The target is a TIGR01244 family phosphatase from Aurantiacibacter: MEPTKLSETLSVAGQVTAEEVEQLAEAGFKSIICNRPDDEEPGQPDFADIAAAAQAQGMEVRHIPVDAMHPVEMQKDEFARALAEMPAPVLAYCRTGNRCTMLHHAVSG

The starting binder is an antibody Fv: VH: EVQLVESGGGLVQPGGSLRLSCAASGFTINNNLMHWVRQAPGKGLEWVASIRPKVNFTYYADSVKGRFTISADTSKNTAYLQMNSLRAEDTAVYYCARLESRGGYSLIDYWGQGTLVTVSS VL: DIQMTQSPSSLSASVGDRVTITCRASQSDDIDVAWYQQKPGKAPKLLIYSVSRLQSGVPSRFSGSRSGTDFTLTISSLQPEDFATYYCQQSMFYPYTFGQGTKVEIK

Heavy and light chain residues carry the prefixes H: and L:, target residues carry none, and numbering is sequential along each chain. The site includes the loop residues D67, A68, M69 and P71, the helical E73 and M74, and a basic patch around R95 and R99. Every structure and outcome here comes from computation, with nothing measured. Each variant is made from and compared with the reference, the best design so far, which is initially the starting Fv.

What does H:R52L do in CDR-H2? It is predicted to be neutral. The arginine hydrogen-bonds to the M69 backbone and lies against M74, while leucine keeps only the M74 contact. That hydrogen bond seems dispensable in this setting, and the reference is unchanged.

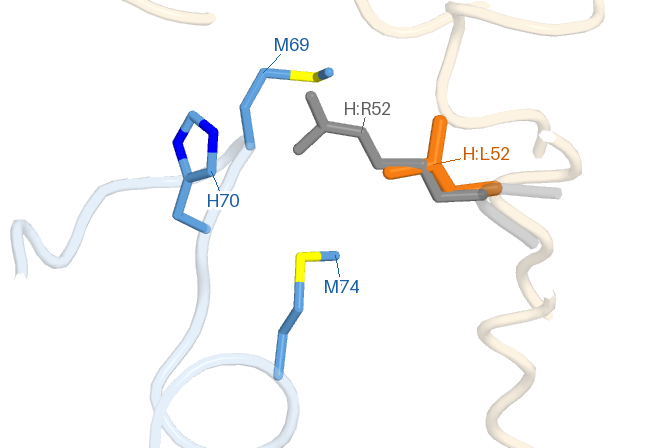
H:R52L near M69 and M74, with the old side chain gray, the new one orange and target residues blue. Dashes in these pictures mark polar contacts in a single prediction; the discussion ignores those that don't recur across predictions.

How about H:L33I in CDR-H1? Predicted affinity holds about level. Both isomers rest against M69, so the methionine appears to accept either shape of hydrocarbon. The reference keeps its leucine.

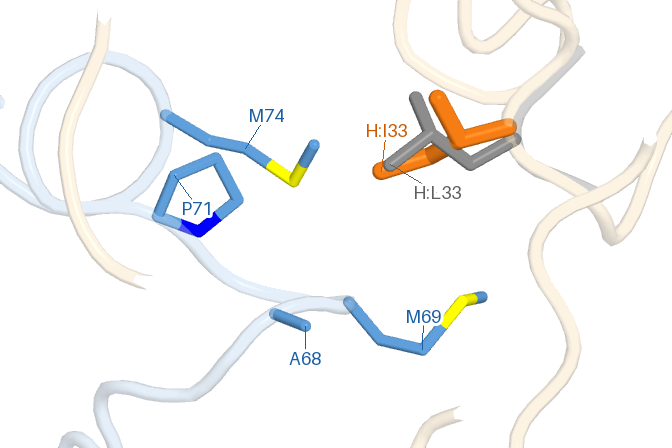
H:L33I beside A68, M69, P71 and M74.

What follows from H:Y59F in CDR-H2? The predicted effect is again neutral. Either ring sits against E73, which suggests that the tyrosine hydroxyl adds little. The substitution is not kept.

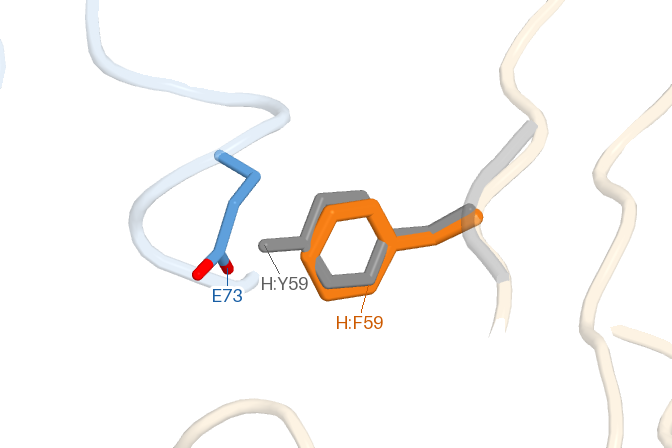
H:Y59F next to E73.

What happens with H:L33E? This is a large predicted loss. Leucine lay against M69, but with glutamate the complex cannot be modelled reliably, so the new contacts are unknown. A likely reason is the cost of stripping water from a carboxylate to place it beside a nonpolar methionine.

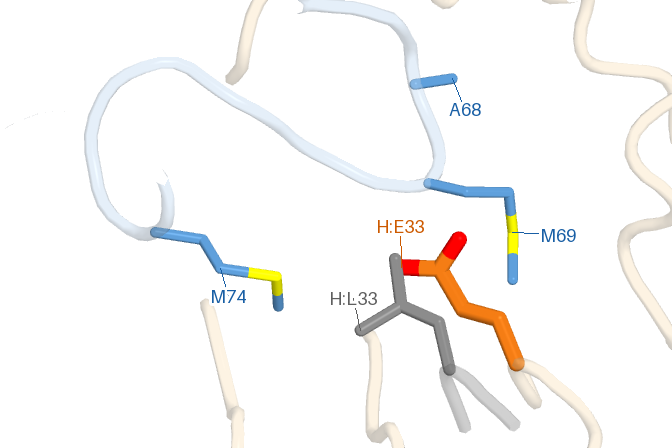
H:L33E with A68, M69 and M74.

And H:S106F, in CDR-H3? Predicted affinity rises sharply. Serine reached only A68, whereas the phenyl ring spreads across D67, A68 and M69, probably burying loop surface that the small side chain left open. Elsewhere L:D29 gains a hydrogen bond to T96, and the framework residue L:R66 is no longer close to the like-charged R95, although L:Y96 gives up its hydrogen bond to the A68 backbone. This variant becomes the reference.

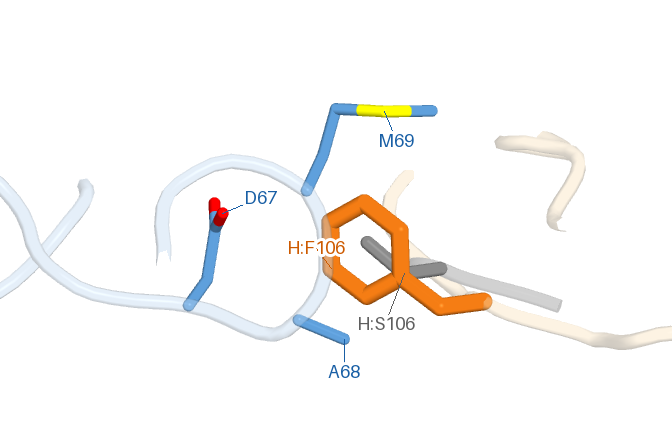
H:S106F at D67, A68 and M69.

How does H:R52Y fare on this background? It is predicted to be strongly deleterious. Tyrosine still contacts M69 and M74 but drops the hydrogen bond to the M69 backbone, while L:D30 picks up a contact with N98. Leucine lost the same bond harmlessly in the starting Fv, so the contacts do not readily explain a fall this large. Arginine stays.

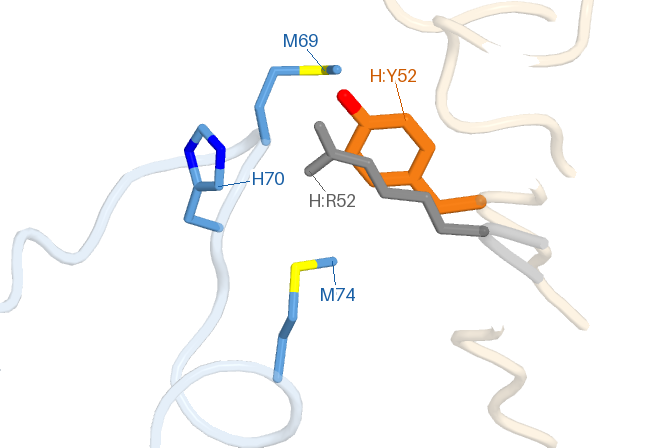
H:R52Y with M69, H70 and M74.

What about H:L33T? The variant is predicted to bind much more weakly. Threonine only grazes M69, where leucine made firm contact. H:F57 gains P71, but L:D29 loses its bond to T96 and L:R66 is back near R95. Taken with isoleucine and glutamate, this suggests that H:33 needs a nonpolar side chain long enough to reach the methionine.

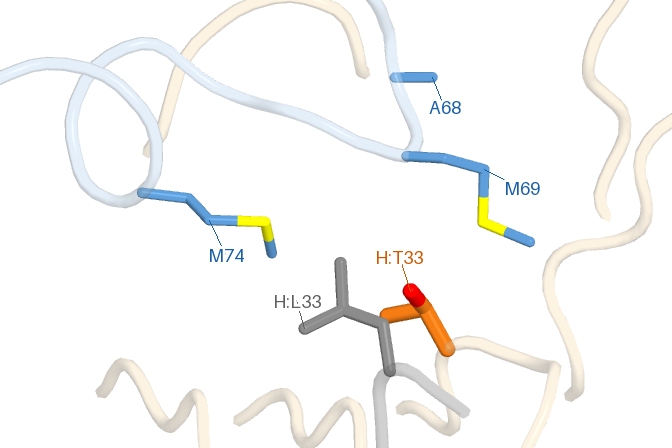
H:L33T near A68, M69 and M74.

What comes of H:R52Y + H:F57L + H:F106L + L:Y96S? The predicted effect is strongly negative, and no dependable model of the complex emerges. The set removes the rings lying on E73 and M74 and on the D67–M69 loop, along with the arginine at M69 and a tyrosine that only brushed A68. H:R52Y was already costly alone, so the share of the others cannot be judged.

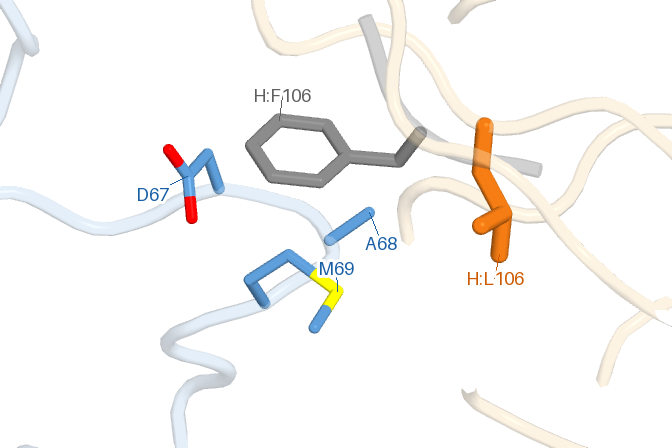
H:F106L beside D67, A68 and M69.

Where does H:R52Q + H:L99A + H:E100W + L:Y94V lead? Predicted affinity falls steeply. Glutamine preserves the arginine's contacts, backbone hydrogen bond included, and tryptophan at H:100 remains as marginal to M69 as glutamate was. Alanine at H:99, however, largely loses the leucine's hold on A68 and M69, and valine at L:94 hardly reaches P71 and E73. H:Y59 also trades E73 for P71, and L:D29 and L:D30 lose contacts with T96 and R99. Thinner packing is a plausible cause, though no substitution is isolated.

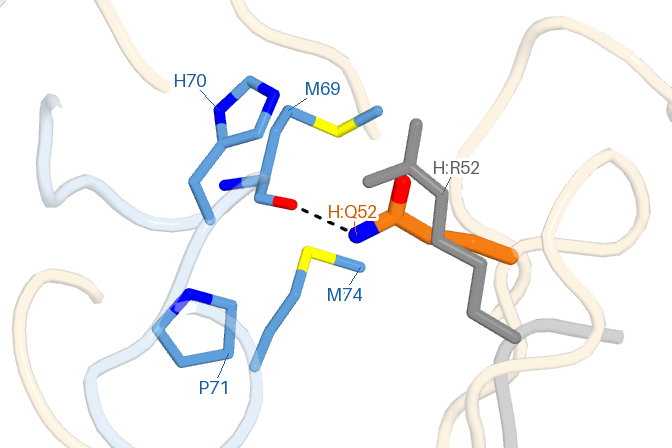
H:R52Q among M69, H70, P71 and M74.

What does H:R52Y + H:Y105K + L:I31L + L:S91Y produce? It is predicted to be beneficial. Lysine at H:105 hydrogen-bonds to the E40 backbone, where tyrosine had no stable contact, and tyrosine at L:91 settles against A68, which serine only skimmed. L:31 stays clear of the target, and H:Y52 again contacts M69 and M74 without the backbone bond. H:F57 adds P71 and L:D30 adds N98, while L:D29 loses a salt bridge with R95 and L:R66 approaches that arginine.

The new contacts may outweigh the cost of H:R52Y, or tyrosine may simply fit better in this company. All four substitutions enter the reference.

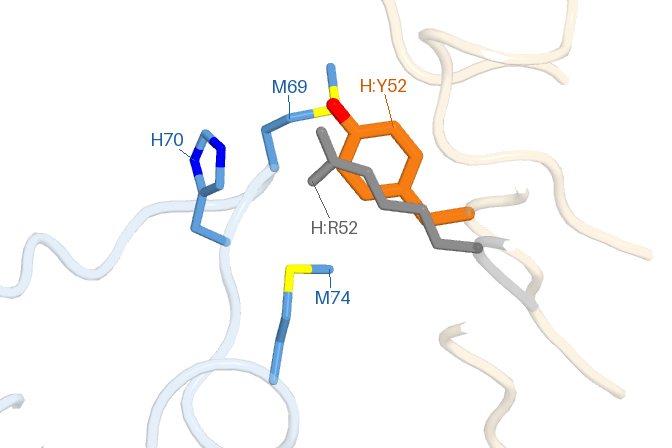
H:R52Y beside M69, H70 and M74.

How does the interface respond to H:L99E + H:F106L + L:F93M? The result is a large predicted loss, with no trustworthy binding geometry. In the reference, H:L99 and H:F106 cover A68 and M69, and L:F93 lies against V72, R99 and M102. Putting a charge into the first cluster while removing a ring from each probably undermines both, but the effects cannot be separated.

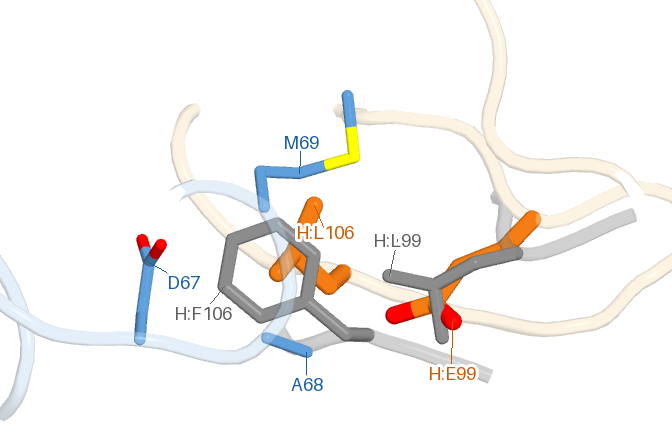
H:F106L and H:L99E at D67, A68 and M69.

What is the effect of H:F57I + H:F106D + L:S28Q + L:D29N? It is predicted to be highly deleterious, and again the binder cannot be placed with confidence. H:F57 had covered P71, E73 and M74, L:S28 had hydrogen-bonded to N98, and L:D29 to T96 and the R95 backbone. Aspartate at H:106 is a natural suspect, since it would replace a ring with a negative charge beside D67, but it is not tested alone.

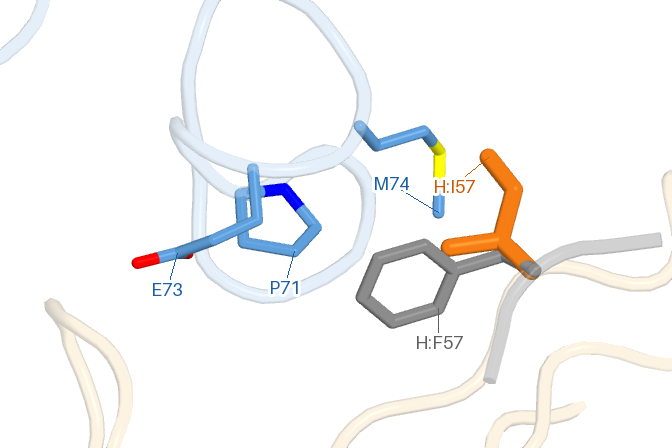
H:F57I near P71, E73 and M74, with the variant laid onto the earlier design's pose.

What about H:F106Y + L:D29H + L:D30Y? Predicted affinity falls. Tyrosine at H:106 retains the loop contacts and adds a hydrogen bond to D67. Histidine at L:29 leaves R95 and T96 to bond with N98, and tyrosine at L:30 lies against E40 and R95 in place of the aspartate's salt bridges with R95 and R99. L:S28 loses N98, and L:F93 loses V72. Removing acidic residues from a basic patch is the likeliest explanation, though unproven, and the reference stands.

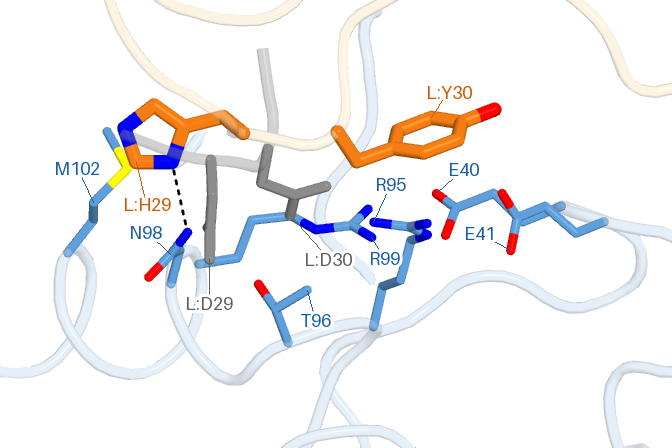
L:D30Y and L:D29H near E40, R95, T96, N98 and R99.

What does L:M92Y do in CDR-L3? It is predicted to bind more weakly. Methionine contacted D67, and tyrosine keeps that, adds A68 and hydrogen-bonds to E40 and R99. Its neighbours rearrange, however: the bonds from H:K105 to E40, L:S28 to N98 and L:D29 to the R95 backbone disappear, even as L:D29 gains a salt bridge with R95 and L:D30 a bond to N98. The bulky ring may disturb a better network than it creates.

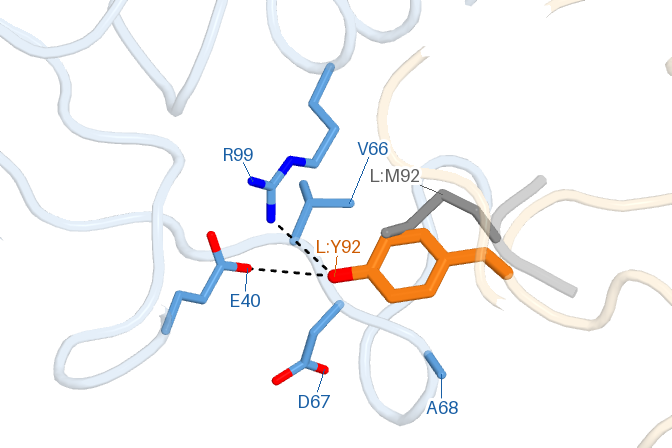
L:M92Y among E40, D67, A68 and R99.

And H:E100I + L:M92L + L:Y96L? This is a predicted gain. Leucine at L:92 keeps D67 and also reaches R99. Isoleucine at H:100 just brushes M69, where glutamate had no lasting contact, and leucine at L:96 gives up a faint touch on A68. L:D30 also loses N98. Better packing at L:92 or one less charge near the methionine could be responsible, but these small changes do not settle it. The set is carried into the reference.

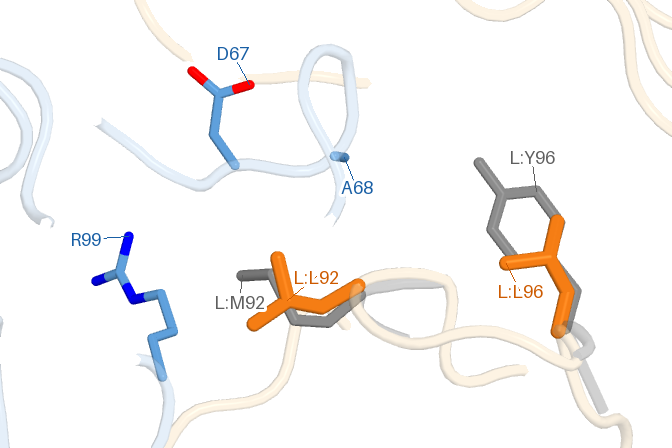
L:M92L and L:Y96L with D67, A68 and R99.

What happens with L:D29H + L:D32W + L:Y94H? The predicted effect is strongly negative, and the binder shifts on the target. Histidine at L:29 loses R95 and T96, and L:S28 loses N98. Tryptophan at L:32 skims P37 and D67, where aspartate skimmed A68, while histidine at L:94 abandons P71 and E73 for a hydrogen bond to the A68 backbone. The light chain seems to have lost its footing at separate parts of the site, so the variant is set aside.

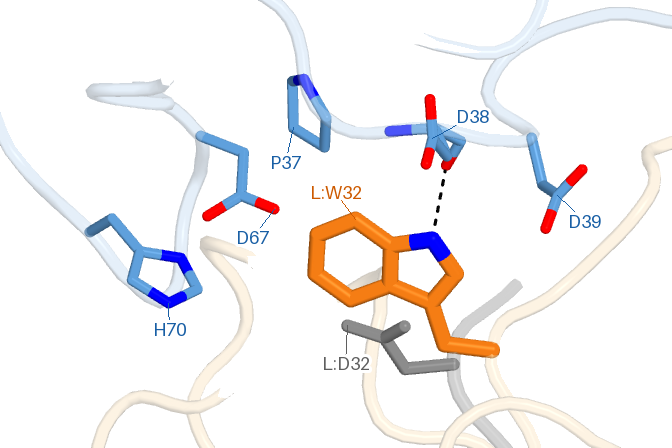
L:D32W near P37, D67 and H70, with the old binder laid onto the new pose.

The best design overall carries H:R52Y + H:E100I + H:Y105K + H:S106F + L:I31L + L:S91Y + L:M92L + L:Y96L. Its interface is modelled with confidence, and it is predicted to bind far more tightly than the starting Fv.

Its sequence is: VH: EVQLVESGGGLVQPGGSLRLSCAASGFTINNNLMHWVRQAPGKGLEWVASIYPKVNFTYYADSVKGRFTISADTSKNTAYLQMNSLRAEDTAVYYCARLISRGGKFLIDYWGQGTLVTVSS VL: DIQMTQSPSSLSASVGDRVTITCRASQSDDLDVAWYQQKPGKAPKLLIYSVSRLQSGVPSRFSGSRSGTDFTLTISSLQPEDFATYYCQQYLFYPLTFGQGTKVEIK

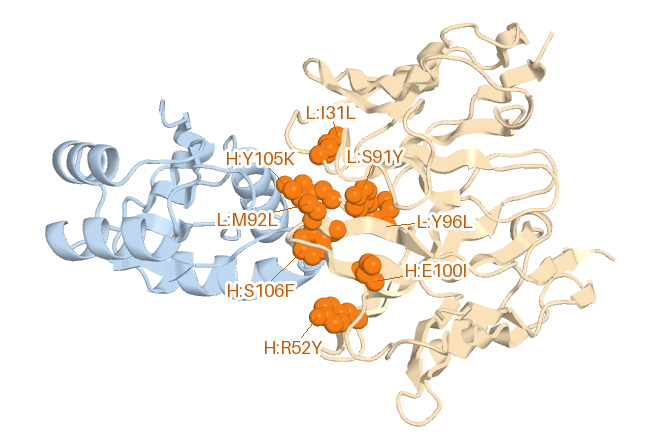
The whole final complex, with the target pale blue, the binder pale orange and side chains that differ from the start as orange spheres.

So what does this target want? The predictions favor nonpolar cover over the D67–M69 loop, most clearly phenylalanine at H:106 and leucine or isoleucine at H:33. With evidence only from combined substitutions, they also favor leucine at H:99, tyrosine at L:91, leucine at L:92 and lysine at H:105 reaching the E40 backbone. Rings at H:57, H:59 and L:94 line the P71–M74 stretch, and L:F93 covers V72, R99 and M102, although these are less directly tested. The basic patch appears to suit aspartates at L:29 and L:30, with L:S28 bonding to N98. H:52 depends on context, so its tyrosine is best kept with the substitutions it arrived with.

The predictions argue against short or charged replacements in the packing around M69, against stripping out the rings or the CDR-L1 aspartates, and against tyrosine at L:92, whose new hydrogen bonds come at the expense of its neighbours'.